# Substitutions in a nanobody directed at aspartate 1-decarboxylase

The target is aspartate 1-decarboxylase, the enzyme that converts aspartate to β-alanine, here from a bacterium of the PVC group.

Target sequence: MLRIQLKSKIHRATVTDSNIHYEGSITIPEDLMEAADIWNGEKVLVTSVTSGNRLETYVIPAPRGSGQIIVNGAAAHLINQGQIVTIMAFGLSDQPITPKRLLMNERNEIVNTTVV

The binder is a 125-residue nanobody, numbered sequentially rather than by an antibody scheme.

Starting sequence: QVQLVESGGGSVQAGGSLRLSCAASGNASSLNLMGWFRQGPGKEREGVASIIIEFNIAYYTDSVKGRFTISQDNAKNTIYLQMNSLKPEDTAMYFCAGIVSHSFGPHDASTMEYWGRGTQVTVSS

Predicted structure:
């Protein structure tokens, strides 16, 4: 039986910008996407520690090293600049997944890597 | 246990370049982060650049962005610091440091577990 399981988690990232007028997405730096095992176009759940809001969207890349995390489109009404978010991706597997988990600081730098 | 050995320090005129190397030995493959720190005369030791080994992700202090580049050669357990456009204020003892923990903290000196002995860089005007 296939189960939906946590595959990737970027914990406590800071939203650096938001743009209501862009197509719905979340922009994430390529280096963070690679470290968290998230592909361009992958579906993610975004939850705000700041507002308690949550939304589903897909990921598009920002330049590596940019530290930019940008919420675009209608999602920006719920989660916007300055908010602290958790970004999660899920996999479908009949075996337990060991997720890639990253803890971020306020500059969107990785301060902890955990393998479970 | 990990040993860190720096090399490549020296004297250079302002605008010049130097390349530092830090070779890790012992249980070197256990290192999760390595970095460069420096201490100038009468100053506290400060972070210059760091690299997360697994992901090849680099961080820099603002004063060296665009001038310094940290890189790694995993086959040799070695990191490098390419220092370009050197300024007199870059004069310092440069130290290699490393962490085996998955918790890096703020990437500052207090979280580093292993240290090299340092190599002197002197930039003359």
């Amino acid at each position: 039986m296939l189960r939906i399981q946590l595959k990737s988690k970027i914990h406590r990232a800071t939203v650096t910008d938001s743009n209501i007028h862009y197509e719905g997405s979340i922009t994430i730096p390529e280096d963070l996407m690679e470290a968290a095992d998230i592909w361009n176009g992958e579906k993610v759940l975004v939850t705000s520690v700041t507002s308690g809001n949550r939304l589903e969207t897909y990921v598009i890349p920002a330049p590596r090293g940019s530290g930019q995390i940008i919420v675009n489109g209608a999602a920006a009404h719920l989660i916007n600049q300055g908010q602290i978010v958790t970004i999660m991706a899920f996999g479908l597997s009949d075996q337990p997944i060991t997720p890639k988990r990253l803890l971020m600081n306020e500059r969107n730098e990785i301060v902890n890597t955990t393998v479970v | 246990q990990v040993q860190l050995v720096e090399s490549g320090g020296g004297s250079v005129q302002a605008g010049g370049s130097l390349r530092l190397s830090c070779a890790a030995s012992g249980n070197a493959s256990s290192l999760n982060l390595m970095g460069w720190f420096r201490q100038g005369p009468g100053k506290e030791r400060e972070g210059v650049a760091s690299i997360i080994i697994e992901f090849n992700i680099a961080y820099y202090t603002d004063s060296v962005k665009g001038r310094f580049t940290i890189s790694q050669d995993n086959a040799k357990n070695t990191i490098y610091l390419q220092m370009n456009s050197l300024k007199p204020e870059d004069t310092a003892m440069y130290f290699c440091a490393g962490i085996v923990s998955h918790s890096f903290g703020p990437h500052d000196a207090s979280t580093m577990e292993y240290w090299g002995r340092g190599t002197q860089v002197t930039v003359s005007s």

The site centres on a loop near the target's C-terminus, comprising Asn105, Arg107 and Glu109 through Thr114. Beside it lie Lys100 and Leu102 on a strand, and Asp31 and Ala35 on a helix. Every structure and binding outcome here comes from computation, not experiment.

Initially, CDR2 of the binder sets Ile52 against target Ile110, Phe55 against Ala35 and Ile57 against Asp31. Its Tyr59 rests on target Glu109 and hydrogen-bonds to the Ile110 backbone. In CDR3, His102 pairs main chain to main chain with target Thr113, as Phe104 and Gly105 do with Val111. Each variant is built on, and compared with, the best design so far, called the parent sequence.

## p.Asn32Lys/p.His107Arg

Introducing p.Asn32Lys/p.His107Arg is predicted to raise binding. In CDR3, His107 hydrogen-bonds to the backbone of target Ile110. The arginine instead lies along target Glu109 and forms a salt bridge with it, despite the nearby positive charge of the target's own Arg107. Position 32 in CDR1 makes no lasting contact in either form, so the bridge is the likelier cause, although the substitutions are not tested apart. Both are carried forward.

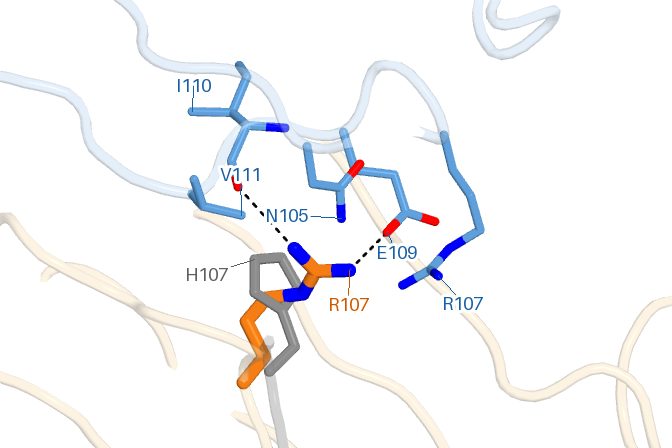
Binder p.His107Arg, with the old side chain gray, the new one orange, and target Asn105, Arg107, Glu109, Ile110 and Val111 blue. In every panel, a dashed line is a polar contact in that particular model; the description keeps to bonds found in a majority of the models.

## p.Ile99Thr

Once p.Ile99Thr is adopted, the binder is expected to bind more tightly. Neither residue at this CDR3 position holds onto the target, but elsewhere binder Phe55 now meets target Thr113 and binder Pro106 meets Val111. The smaller, more polar side chain may let the loops settle differently. Thr99 joins the parent sequence.

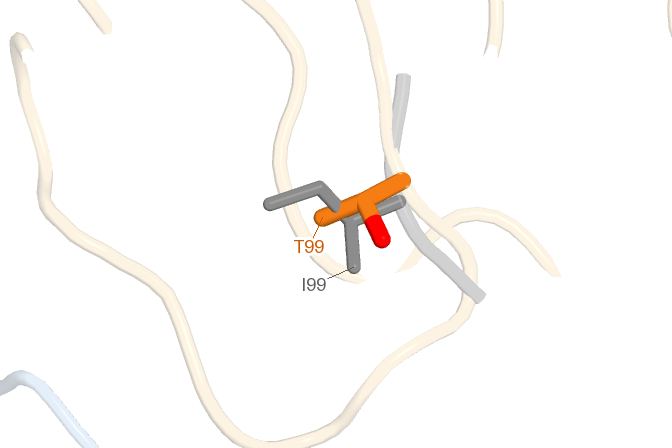
Binder p.Ile99Thr, with no target residue close enough to draw.

## p.Phe55Tyr/p.Arg107Leu

The pair p.Phe55Tyr/p.Arg107Leu strongly disfavors predicted binding. Tyrosine keeps the phenylalanine's contacts with target Ala35, Leu102 and Thr113, whereas leucine gives up the bridge to Glu109 and finds no other partner. That loss is the plausible cost, though the added hydroxyl may contribute. The parent sequence stands.

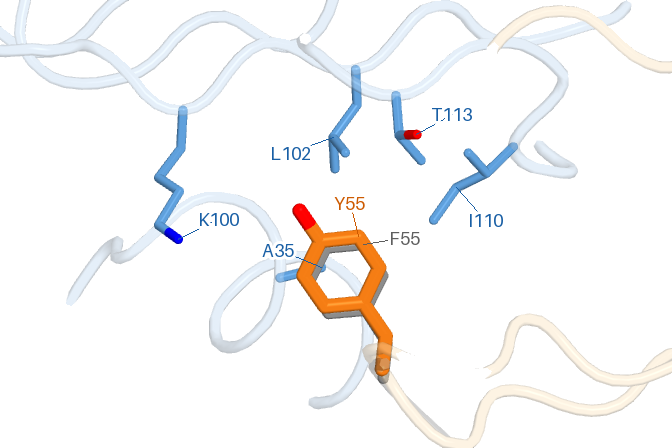
Binder p.Phe55Tyr among target Ala35, Lys100, Leu102, Ile110 and Thr113.

## p.Ile57Gln

Introducing p.Ile57Gln lowers computed binding sharply. Binder Ile57 leans against target Asp31, which might seem to invite a hydrogen-bond donor, yet with glutamine the nanobody cannot be placed reliably. The isoleucine's nonpolar shape probably matters more than pairing with the carboxylate, and it stays.

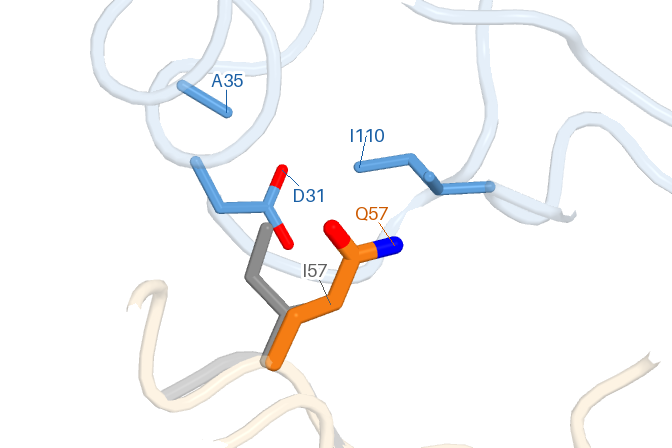
Binder p.Ile57Gln, overlaid on the parent pose, near target Asp31, Ala35 and Ile110.

## p.Ile57Thr/p.Phe104Tyr

With p.Ile57Thr/p.Phe104Tyr in place, the binder is predicted to bind far more loosely. In the parent sequence, Phe104 lies over target Val111 and Thr113. The variant adds a hydroxyl there and another beside target Asp31, and yields no trustworthy complex. Either could disturb nonpolar packing, and neither is kept.

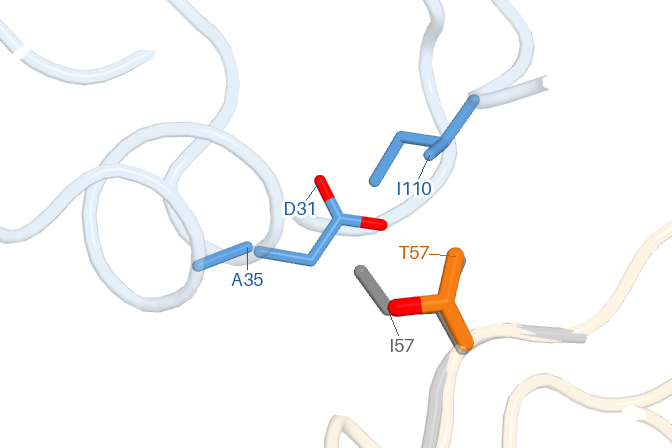
Binder p.Ile57Thr, overlaid on the parent pose, beside target Asp31, Ala35 and Ile110.

## p.Ile57Met

Within CDR2, p.Ile57Met weighs heavily against modelled binding and is dropped. Methionine is hydrophobic too, but it leaves the binding mode unresolved, so the contact with target Asp31 cannot be followed. Hydrophobicity alone appears insufficient, and the stiffer, β-branched isoleucine may simply fit better.

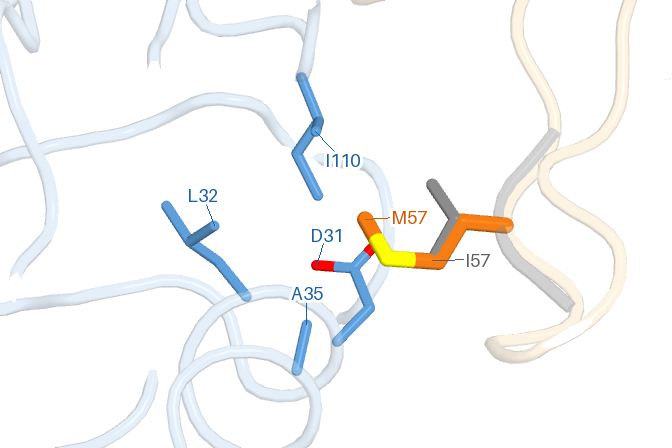
Binder p.Ile57Met, overlaid on the parent pose, with target Asp31, Leu32, Ala35 and Ile110.

## p.Tyr59Phe/p.Phe104Pro

Introducing p.Tyr59Phe/p.Phe104Pro is expected to reduce binding greatly. No dependable structure emerges, but chemistry suggests two costs. Phenylalanine lacks the hydroxyl for bonding to the target Ile110 backbone, while proline removes both an aromatic ring and a backbone NH where CDR3 pairs with target Val111. The pair is discarded.

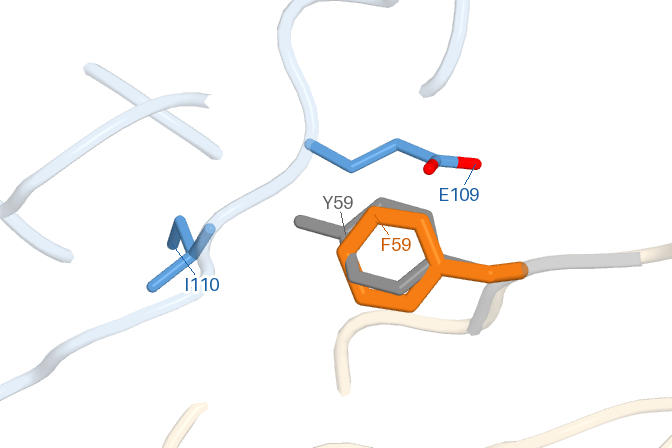
Binder p.Tyr59Phe, overlaid on the parent pose, next to target Glu109 and Ile110.

## p.Phe55Asp/p.Arg107Lys

Once it carries p.Phe55Asp/p.Arg107Lys, the binder has a much weaker predicted hold. Its placement becomes uncertain. Aspartate would bring a charge to the largely nonpolar patch of target Ala35, Leu102 and Thr113, and lysine may not reproduce the arginine's bridge to Glu109. Neither goes forward.

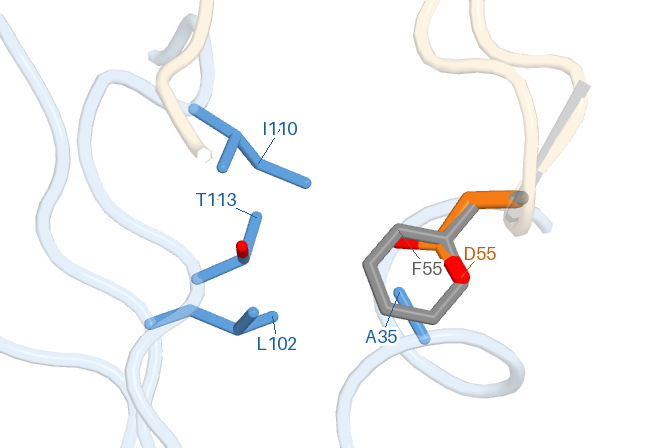
Binder p.Phe55Asp, overlaid on the parent pose, facing target Ala35, Leu102, Ile110 and Thr113.

## p.Ser103Thr

In CDR3, p.Ser103Thr disfavors computed binding. Serine only grazes target Val111 and Asn112, while threonine gains a hydrogen bond to Asn112. The contacts do not explain the decline, a reminder that a new hydrogen bond need not be a net gain. The parent sequence is unchanged.

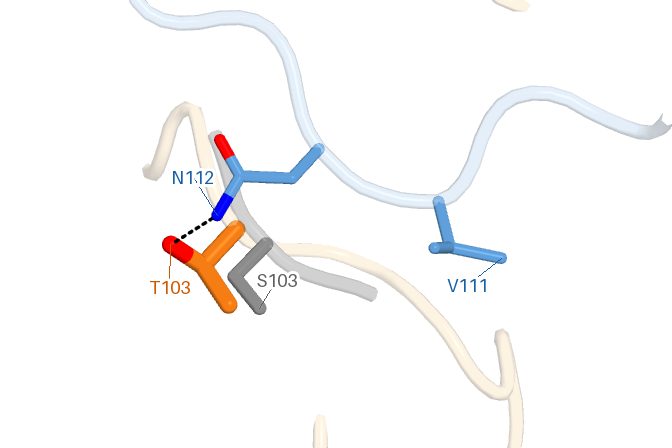
Binder p.Ser103Thr beside target Val111 and Asn112.

## p.Phe55Met/p.Ser103Asp

Introducing p.Phe55Met/p.Ser103Asp cuts predicted binding severely. Methionine still reaches target Ala35, Leu102 and Thr113, and aspartate skims Val111 and Asn112 as serine does, but the nanobody shifts on the target. Losing the flat ring or adding an unpaired charge could be responsible. Both substitutions are set aside.

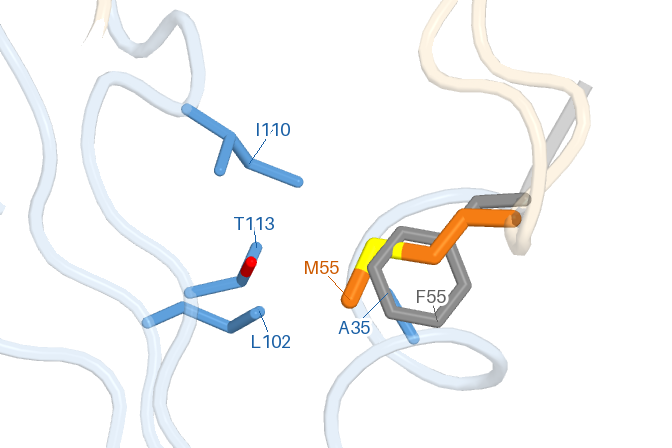
Binder p.Phe55Met against target Ala35, Leu102, Ile110 and Thr113.

## p.Arg107Lys

With p.Arg107Lys alone, the binder is modelled as binding much more loosely. Lysine keeps the charge but loses the bridge to target Glu109, and the binder moves. Binder Asp62 loses its salt bridge to target Arg107, binder Lys65 leaves that same residue's vicinity, and binder Pro106 parts from Val111. The reach and broad guanidinium of arginine seem to matter beyond its charge, and it is retained.

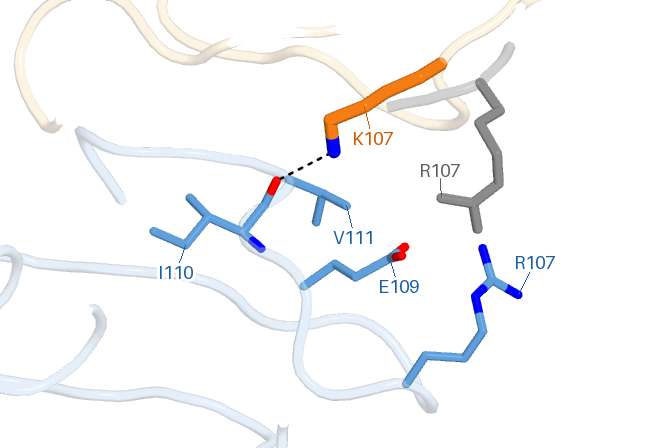
Binder p.Arg107Lys with target Arg107, Glu109, Ile110 and Val111.

## p.His102Glu/p.Arg107Glu

Placing p.His102Glu/p.Arg107Glu in CDR3 strongly disfavors predicted binding. No convincing complex results. Glutamate at 107 would presumably be repelled by target Glu109, and replacing His102 endangers its hydrogen bonding with target Thr113. The variant is not pursued.

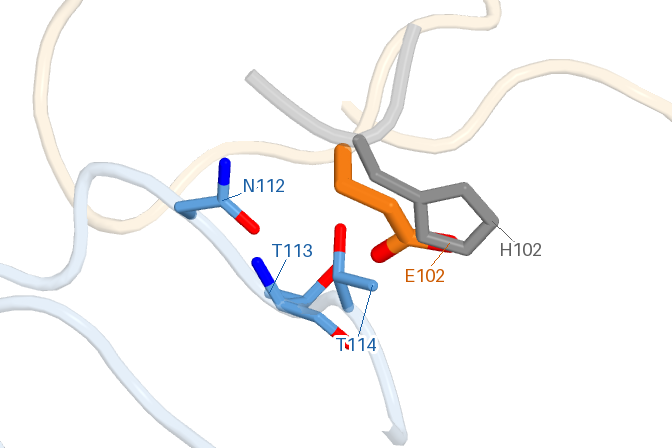
Binder p.His102Glu, overlaid on the parent pose, near target Asn112, Thr113 and Thr114.

## p.Ile57Asp/p.Ser103Lys

Introducing p.Ile57Asp/p.Ser103Lys is expected to lower binding steeply. The nanobody has no well-defined position, so the effect of lysine at the lightly engaged position 103 is unreadable. Aspartate is the more obvious suspect, since it would trade nonpolar packing for a like charge beside target Asp31. Neither is retained.

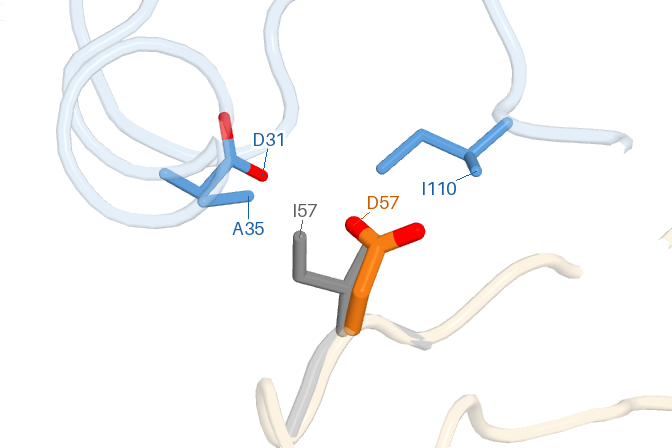
Binder p.Ile57Asp, overlaid on the parent pose, opposite target Asp31, Ala35 and Ile110.

## p.Phe55Tyr/p.Ile57Val

Once p.Phe55Tyr/p.Ile57Val is made, computed binding is far looser. Tyrosine again preserves the contacts with target Ala35, Leu102 and Thr113. Valine, one carbon short of isoleucine, merely brushes Asp31, Ala35 and Ile110. Poorer packing is a reasonable explanation, but both Tyr55 variants fare badly, so the hydroxyl remains suspect. The parent sequence holds.

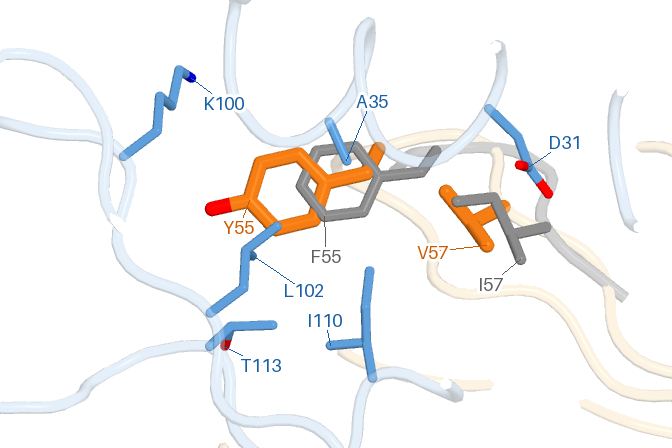
Binder p.Phe55Tyr/p.Ile57Val with target Asp31, Ala35, Lys100, Leu102, Ile110 and Thr113.

## p.Ser103Arg/p.Phe104Trp

Within CDR3, p.Ser103Arg/p.Phe104Trp favors predicted binding. Arginine lies against target Asn112, which serine scarcely reaches. Tryptophan keeps the main-chain bond to target Val111 and the packing with Val111 and Thr113. It also covers Ile110 and hydrogen-bonds to that residue's backbone, presumably through the indole NH that phenylalanine lacks.

Binder Pro106 gains contact with target Glu109, while Phe55 loses Thr113. Fuller coverage of the target loop probably outweighs that loss, though the credit cannot be divided between the substitutions. Both enter the parent sequence.

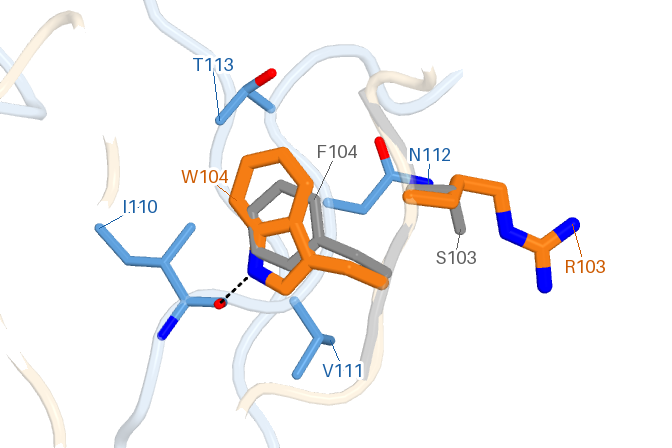
Binder p.Ser103Arg/p.Phe104Trp along target Ile110, Val111, Asn112 and Thr113.

## p.Tyr59Trp/p.Arg103Tyr

Introducing p.Tyr59Trp/p.Arg103Tyr lowers modelled binding drastically. The complex is too uncertain to read. Tryptophan may be unable to mimic the tyrosine's bond to the target Ile110 backbone, and a rigid ring at 103 may suit target Asn112 less than a flexible chain. Both are dropped.

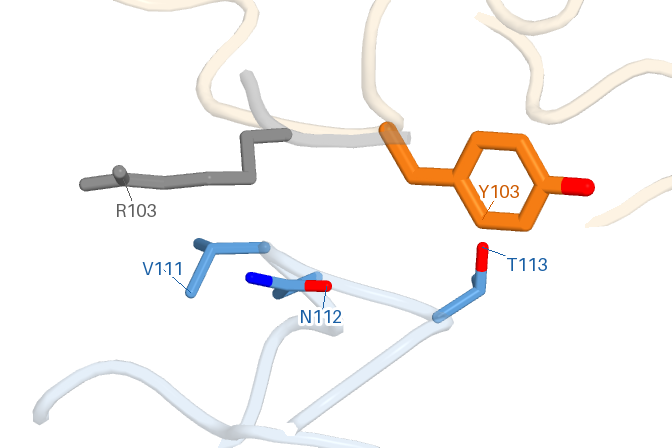
Binder p.Arg103Tyr, overlaid on the parent pose, beside target Val111, Asn112 and Thr113.

## p.His102Leu/p.Arg107Trp

With p.His102Leu/p.Arg107Trp, the binder is predicted to hold on far more weakly. In the parent sequence, His102 now hydrogen-bonds to target Thr113 and Thr114 and rests against the latter. A leucine side chain cannot make such bonds, nor can tryptophan form a salt bridge with target Glu109. Either loss might explain why no reliable arrangement is found, and the pair is left behind.

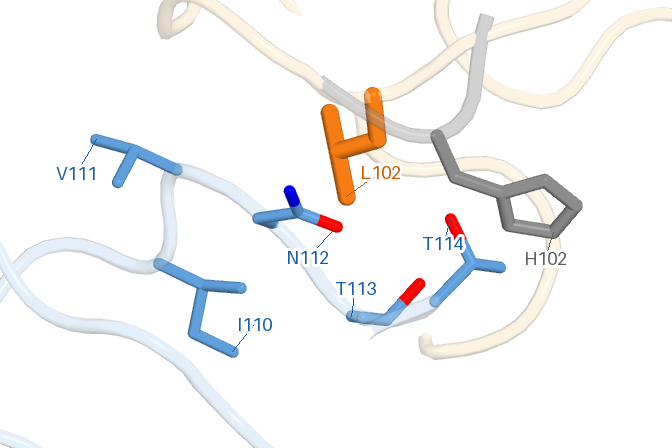
Binder p.His102Leu with target Ile110, Val111, Asn112, Thr113 and Thr114.

## p.Tyr59Gly/p.Arg103Lys

The combination p.Tyr59Gly/p.Arg103Lys disfavors computed binding. Lysine maintains the contact with target Asn112, but glycine hardly reaches Glu109 and loses the hydrogen bond to Ile110. The missing tyrosine side chain is therefore the likelier cause, and the parent sequence stays.

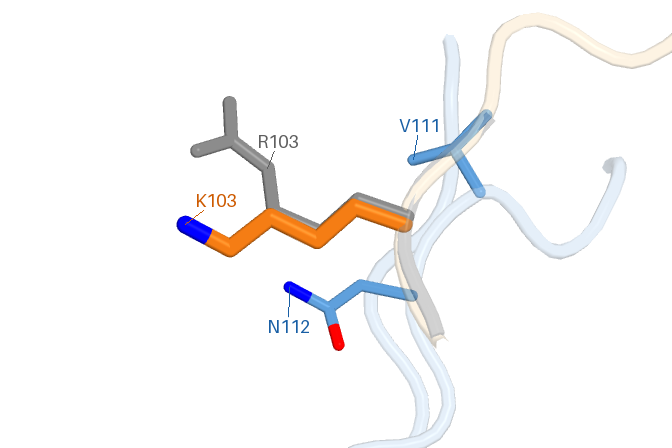
Binder p.Arg103Lys next to target Val111 and Asn112.

## The resulting design and what the target favors

The best design overall is p.Asn32Lys/p.Ile99Thr/p.Ser103Arg/p.Phe104Trp/p.His107Arg, with a confidently modelled interface and far better predicted binding than the start.

Final sequence: QVQLVESGGGSVQAGGSLRLSCAASGNASSLKLMGWFRQGPGKEREGVASIIIEFNIAYYTDSVKGRFTISQDNAKNTIYLQMNSLKPEDTAMYFCAGTVSHRWGPRDASTMEYWGRGTQVTVSS

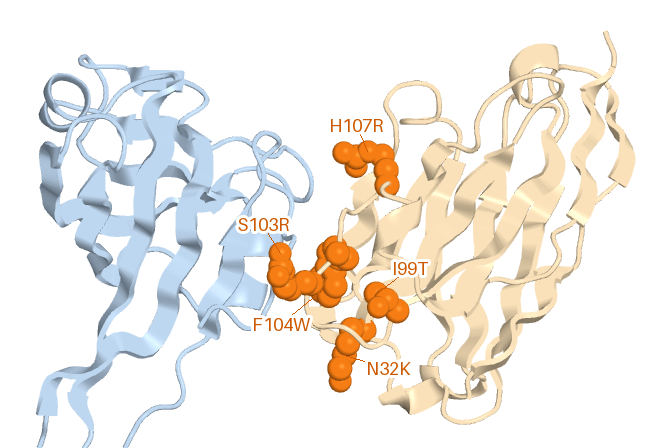
The final complex, with the target pale blue, the binder pale orange and the side chains that differ from the start as orange spheres.

The predictions favor a CDR3 that pairs its backbone with target Val111 and Thr113 and covers the surrounding loop with side chains. That means a hydrogen-bonding histidine at binder position 102, a long arginine at 103 together with tryptophan at 104, and proline at 106 against target Glu109 and Val111. Binder position 107 does best with arginine bridging to Glu109, and even lysine is no substitute. Away from the contacts, threonine is preferred to isoleucine at binder position 99.

In CDR2, the predictions favor nonpolar packing by Ile52, Phe55 and Ile57 against target Ile110, Ala35 and Asp31 respectively, with Tyr59 supplying both a ring and a hydroxyl. Binder Glu54 and framework Asp62 add salt bridges to target Lys100 and Arg107, although they, like Ile52, are never varied.

The clearest things to avoid are replacing binder Ile57 or Arg107, even conservatively. Variants that alter binder Phe55, Tyr59 or His102, or add carboxylates to the contact surface, also lose predicted binding, though that evidence comes only from paired substitutions.